# Designing a nanobody against ribosomal protein uL23

The target is large ribosomal subunit protein uL23 from a Planctomycetota bacterium: MDPYQIVKRPLHTEKSVADRDQRHTYHFEVAPDASKEDIKKAIEKIFEVRVADVRTMSRHGKPRRSRMKLVHTSGWKKALVTLAEGDNIDLGY

The starting nanobody, numbered sequentially along its chain, is: EVQLVESGGGLVQTGDSLRLSCAASGSISSVLMMAWFRQAPGKQRELVARVWSAGDTDYADFAKVRFTISRDTAKQTVYLQMSSLRPEDTAVYYCAVYPGGRLYWGQGTQVTVSS

Predicted starting complex, target first:
């Protein structure tokens, strides 16, 4: 898979900033069909860093009704990516 | 190597609109992020807006209503449409691009808003 199709964007919340500062862990939205290994390779290629660990969480879309049928919006996947000691990702802030 | 060319800055009056452009060229095949930052005299550089390769956008609070970021992926160009400009928007506006590995910066374009 194209790394830029796997890694969609970083997630910036008070929790994600704390995880970055305290645990070297960055939060990303990633492609829902990406495996942990796909995510590791993509992050290492895009940011030129070493990844120590990847955890993922699948997030379900919201249930909604469409023409008398229950459907879900598209799901997404969150990745918690821990970098090796001494590496960081700098996006200008 | 990536080169960034910013344009569209200038002197305008309060309430005016202005459109900034930044064209990226060089050895790039994909771009994770394109963004605008600004730095006013005596202040730290701050994010204005950015757009990710998937199309998602982030805006600073001061920019959410008055500014719009967009990009033309075929031209590798990012735009910042600024409306209802105020004197406090006076700053050097910098284009930033992340194709991978590192962040690249333009030279900056001055925007001055007179009262």
């Amino acid at each position: 898979m194209d790394p830029y199709q796997i890694v969609k964007r970083p997630l910036h919340t008070e929790k994600s900033v704390a995880d970055r500062d305290q645990r070297h862990t960055y939060h990303f939205e990633v492609a829902p069909d990406a495996s942990k290994e796909d995510i590791k390779k993509a992050i290492e290629k895009i940011f030129e860093v070493r990844v120590a660990d990847v955890r993922t969480m699948s997030r379900h879309g919201k249930p909604r009704r469409s023409r008398m049928k229950l459907v879900h919006t598209s799901g997404w996947k969150k990745a918690l990516v821990t970098l090796a000691e001494g590496d960081n990702i700098d996006l200008g802030y | 190597e990536v080169q960034l060319v910013e344009s569209g800055g200038g002197l305008v009056q309060t309430g005016d609109s202005l459109r900034l452009s930044c064209a990226a060229s060089g050895s790039i095949s994909s771009v994770l992020m394109m963004a605008w930052f600004r730095q006013a005299p005596g202040k730290q550089r701050e994010l204005v807006a950015r757009v990710w390769s998937a199309g998602d956008t982030d805006y600073a609070d001061f920019a959410k209503v008055r500014f719009t970021i967009s990009r033309d992926t075929a031209k590798q160009t990012v735009y910042l449409q600024m409306s209802s400009l105020r004197p406090e928007d006076t700053a050097v506006y910098y284009c930033a691009v992340y194709p991978g590995g590192r962040l690249y910066w333009g030279q900056g374009t001055q925007v001055t808003v007179s009262s």

All structures and binding outcomes here are computed rather than measured.

## 1. S30R/V31I

Both mutations lie in CDR1. The starting design cannot be placed reliably on the target, so S30 and V31 have no assignable contacts. Checked in silico, the pair looks like an upgrade and becomes the best design so far. R30 forms a salt bridge with target D2 and lies against target Y4, which I31 grazes. The arginine may anchor the loop, although neither mutation is tested alone.

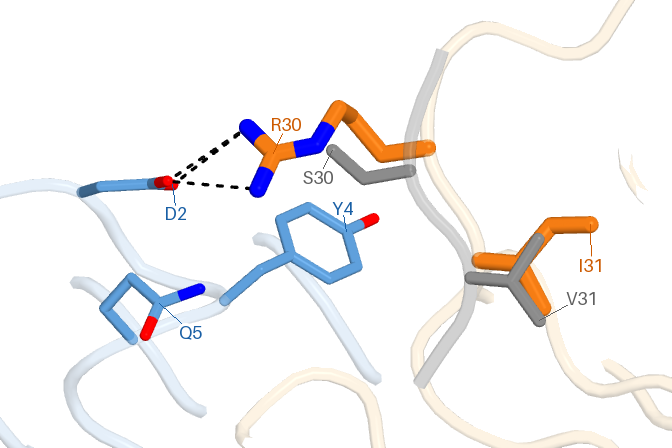
S30R/V31I beside target D2, Y4 and Q5, with old side chains gray, new ones orange and target residues blue. The close-ups each come from a single predicted structure, whose polar contacts are dashed; some don't hold up in repeat predictions, and the text doesn't count them.

## 2. L32E/L103S

L32 in CDR1 rests on target Y4, I46 and F47, and L103 in CDR3 on target L91. These mutations sharply reduce predicted binding and are dropped. The candidate has no dependable placement, probably because polar side chains suit these hydrophobic surfaces poorly.

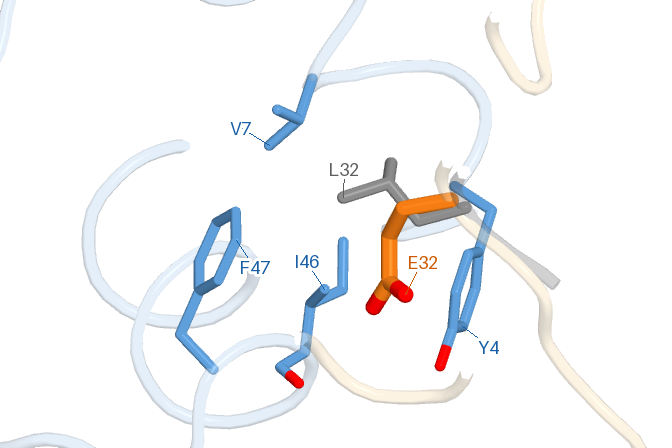
L32E overlaid on the earlier design's pose, near target Y4, V7, I46 and F47.

## 3. R50W/A54N

In CDR2, R50 contacts target Y93 and A54 contacts target K8. One would expect this candidate to bind about as tightly as the best design so far, which stays. W50 adds target P10 and H12, but N54 only skims K8, and binder W52 and S53 each lose a contact. Gains and losses may cancel.

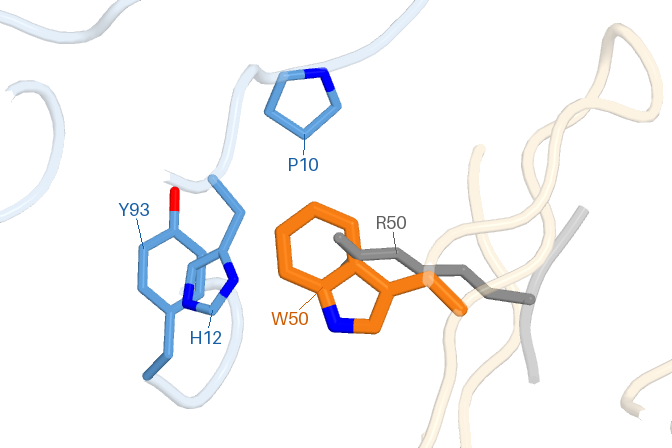
R50W with target P10, H12 and Y93.

## 4. L32Y

This candidate changes only the leucine facing target Y4, I46 and F47. Computationally, it looks like a large upgrade, and it is carried forward. Y32 keeps those partners, reaches target V7 and hydrogen-bonds to its backbone. The ring probably fills the hydrophobic site more fully while the hydroxyl secures it.

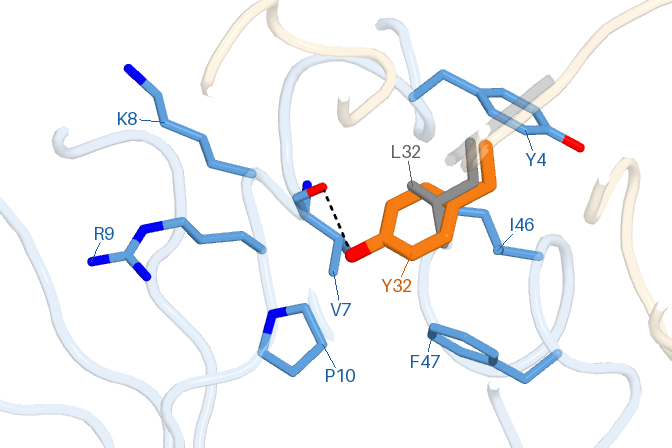
L32Y among target Y4, V7, I46 and F47.

## 5. W52E/G100M

W52 in CDR2 covers target R9, P10 and L91, while G100 in CDR3 brushes target I46 and E48. The mutations greatly weaken predicted binding and are discarded. The nanobody docks differently, with E52 bonding to target Y4 and K45, and M100 grazing target P10 and L91. Either losing the broad ring or crowding the glycine site could be responsible.

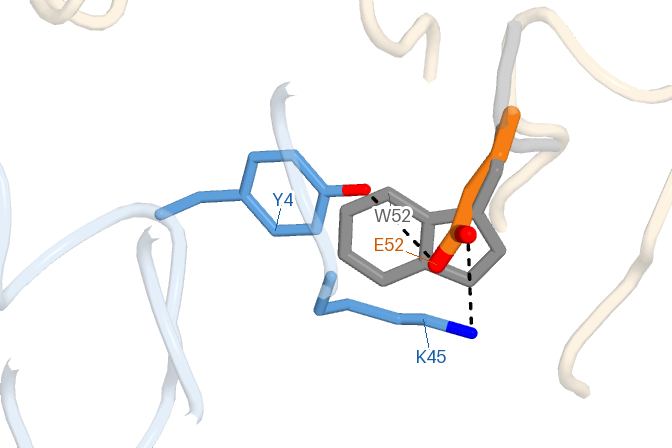
W52E near target Y4 and K45, with the old binder overlaid on the new pose.

## 6. Y32T

Binder Y32 touches target Y4, V7, I46 and F47 and bonds to the V7 backbone. One would expect the threonine variant to bind far more weakly, so tyrosine stays. T32 retains only Y4 and I46, and binder W52 and Y98 lose target L91. Threonine appears too short to span the site.

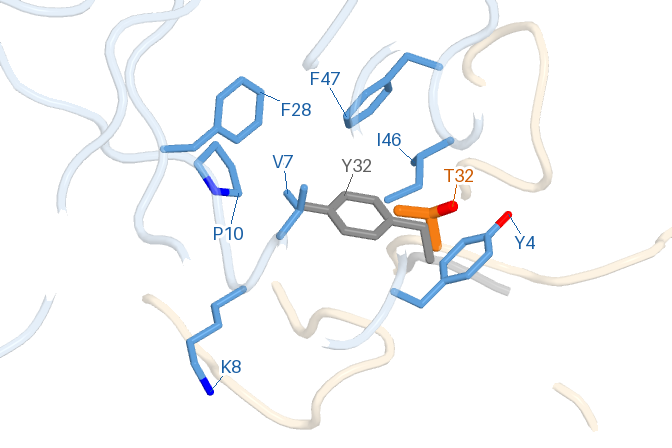
Y32T with target Y4, V7, I46 and F47.

## 7. R50F/S53T

R50 lies against target Y93. S53, also in CDR2, touches target Y4 and hydrogen-bonds with Y4 and Q5. In silico, the pair makes little difference and is not kept. F50 and T53 still meet Y93 and Y4, but the hydrogen bonds disappear. New contacts from binder M33 and L103 to target L91 may compensate.

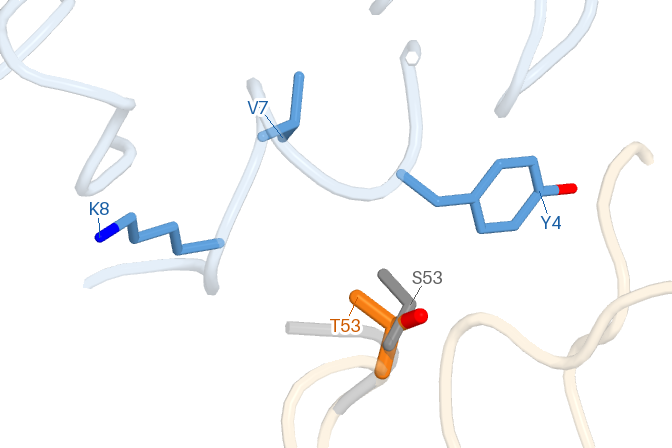
S53T beside target Y4, V7 and K8.

## 8. I31F/Y98F

I31 grazes target Y4, and Y98 in CDR3 sits against target F47 and L91. The mutations lower predicted binding and are set aside. Both phenylalanines keep their predecessors' partners, though binder R50 loses target Y93. These contacts do not clearly explain the decline.

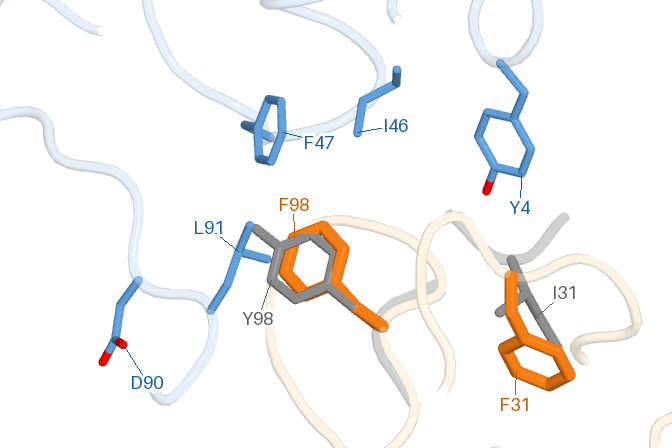
I31F/Y98F with target Y4, F47 and L91.

## 9. R30Y/R50N

R30 pairs with target D2 and leans on Y4, while R50 contacts target Y93. One would expect this candidate to bind about as well as the best design so far, which stands. Y30 keeps Y4 without the salt bridge, and N50 hydrogen-bonds to Y93. That bond, with added contacts from binder M33, L47 and L103, may offset the lost charge pair.

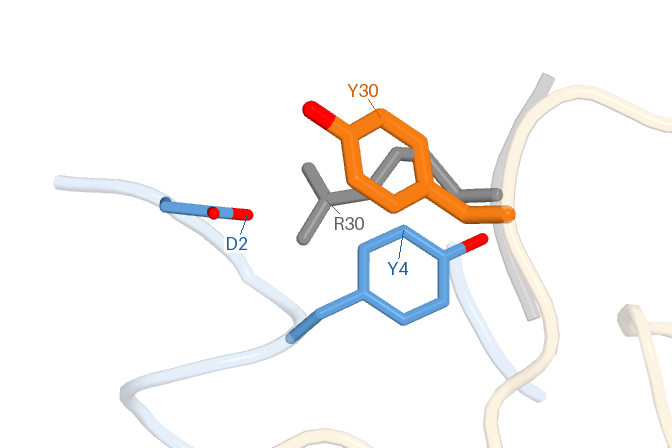
R30Y near target D2 and Y4.

## 10. D58E/P99N

D58 in CDR2 just reaches target R9, and the backbone of P99 in CDR3 hydrogen-bonds to target Y4. The pair is computed to be an upgrade and becomes the best design so far. E58 only grazes target Y93, and N99 has no lasting partner. The benefit may be indirect: binder R50 now bonds to the backbone of target L91, and L103 settles against target D90 and L91, although binder G101 loses a backbone bond to target I46.

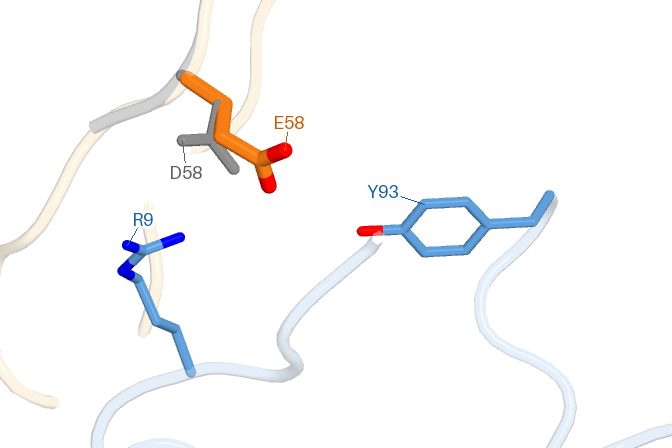
D58E with target R9 and Y93.

## 11. R50L/D56A

R50 bonds to the target's L91 backbone and touches Y93. D56 in CDR2 forms a salt bridge with target R9 but also sits near the like-charged target E29. The mutations leave predicted binding about as it was and are not adopted. L50 keeps Y93, while A56 has little contact with R9. Added hydrophobic contacts from binder M33, F37 and L47 may balance the missing polar bonds.

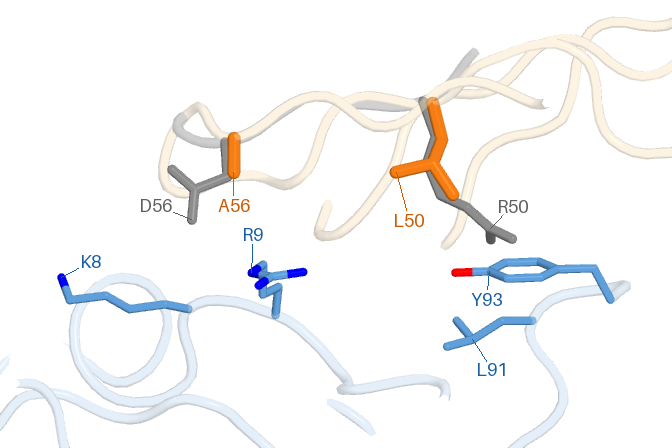
R50L/D56A with target R9, L91 and Y93.

## 12. Y98H/G101S

Y98 rests on target F47 and L91, while G101 in CDR3 skims target I46, F47 and E48. One would expect this candidate to bind more weakly, and it is dropped. H98 hydrogen-bonds to the target's D90 backbone and S101 to E48. However, H98 gives up F47, and binder R50 and W52 lose their hold on L91. The new bonds apparently do not repay these losses.

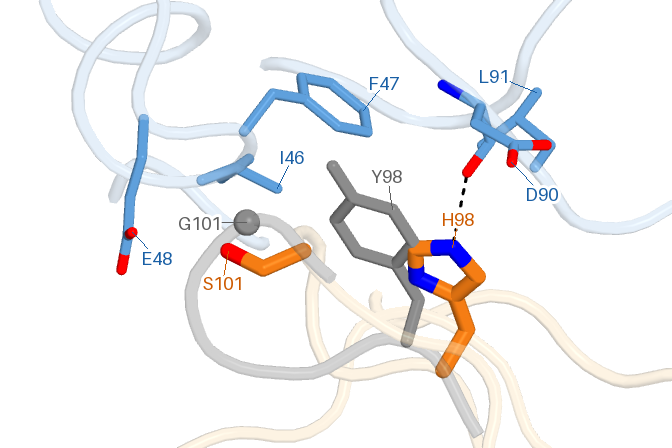
Y98H/G101S with target F47, E48, D90 and L91.

## 13. D56A

Here the aspartate that pairs with target R9, near E29, changes alone. Checked in silico, the mutation looks neutral, so D56 remains. A56 makes only glancing contact with R9. The salt bridge may be worth little because repulsion from E29 offsets it.

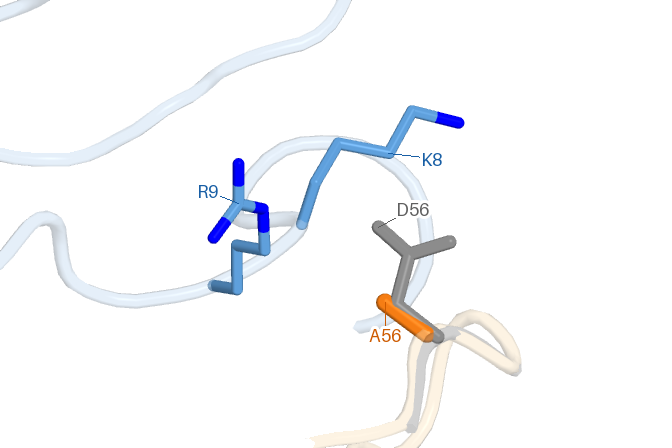
D56A beside target K8 and R9.

## 14. R30M

R30 supplies the salt bridge to target D2 and lies along Y4. Methionine sharply reduces predicted binding, so arginine is retained. M30 touches target P3, Y4 and K45 and makes a backbone hydrogen bond to Y4, but the salt bridge is gone, as are binder S53's bond to Y4 and A54's contact with target Q5. Charge alone may not explain this, since tyrosine was tolerated alongside R50N. Disturbance of CDR2 may contribute.

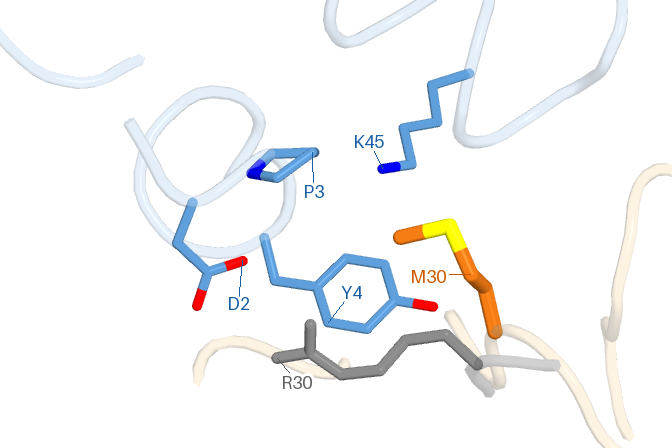
R30M with target D2, P3, Y4 and K45.

## 15. Y32L/G100D

Y32 occupies the site formed by target Y4, V7, I46 and F47, and G100 brushes target E48. One would expect this candidate to bind far more weakly, and it is discarded. It cannot be placed reliably. Leucine reverses an earlier large gain, but leucine designs have docked before, so D100 may add harm, perhaps by repelling E48.

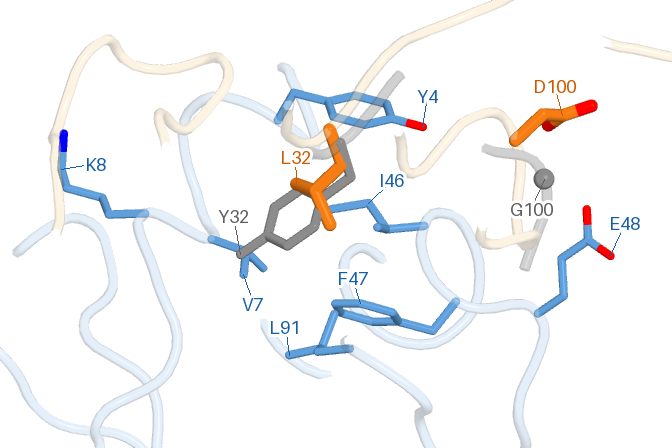
Y32L/G100D with target Y4, V7, I46, F47 and E48.

## 16. N99A

Binder N99 has no persistent target contact. Computationally, alanine looks equivalent, and N99 stays. A99 also lacks a partner, and binder L103 loses target D90. The earlier gain from D58E/P99N therefore probably owes more to E58 or to removing proline than to the asparagine side chain.

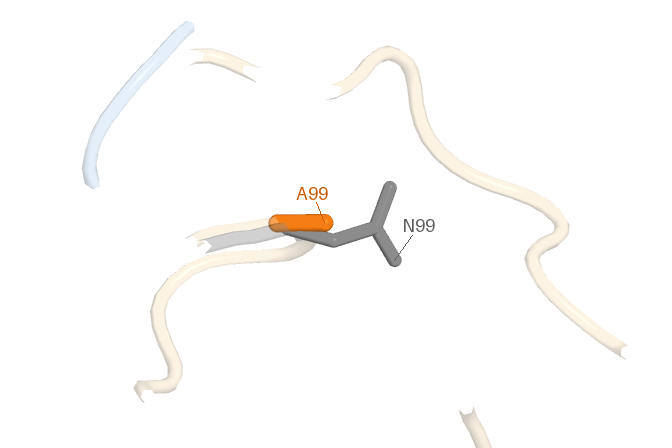
N99A, with no target residue close enough to draw.

## 17. Y98F

This mutation removes only the hydroxyl from the ring against target F47 and L91. It leaves predicted binding essentially unchanged and is not kept. F98 holds both partners, and binder G101 regains its backbone bond to target I46. The ring seems to be what matters. This points to I31F as the liability in candidate 8, although the background there differed.

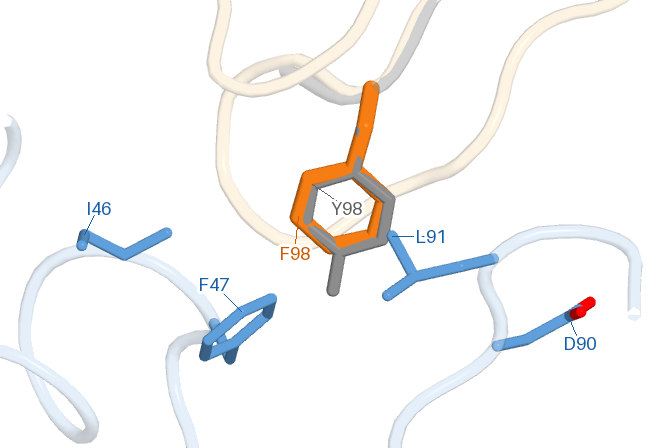
Y98F with target I46, F47, D90 and L91.

## What the target wants from a binder

The best design overall is candidate 10, which carries S30R/V31I/L32Y/D58E/P99N and is predicted to bind far better than the starting nanobody.

Its sequence is: EVQLVESGGGLVQTGDSLRLSCAASGSISRIYMMAWFRQAPGKQRELVARVWSAGDTEYADFAKVRFTISRDTAKQTVYLQMSSLRPEDTAVYYCAVYNGGRLYWGQGTQVTVSS

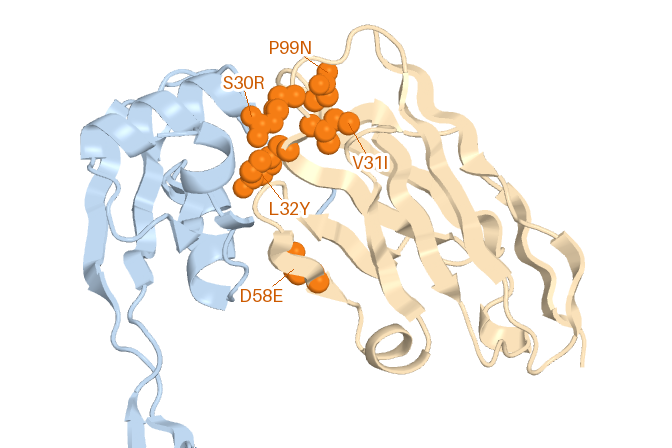
The final complex, with the target pale blue, the binder pale orange and side chains that differ from the start as orange spheres.

The predictions favor aromatic coverage of the target's hydrophobic surface, secured by a few polar bonds. The clearest preference is tyrosine at binder position 32, contacting target Y4, I46 and F47 and bonding to the V7 backbone. Leucine and threonine both fare much worse. At position 30, arginine paired with target D2 is favored over methionine, though tyrosine passes in one combination.

Around target L91, the modelled interface uses binder W52, L103 and a ring at position 98, either tyrosine or phenylalanine. Support for W52 and L103 comes from paired mutations, so their individual importance is uncertain. Positions 56 and 99 accept alanine, and position 50 tolerates varied side chains in the combinations tried.

The predictions argue against trading these hydrophobic contacts for small or charged side chains, even when new hydrogen bonds appear. More tentatively, they discourage phenylalanine at position 31 and replacing the glycines at 100 and 101, which pass close to target E48.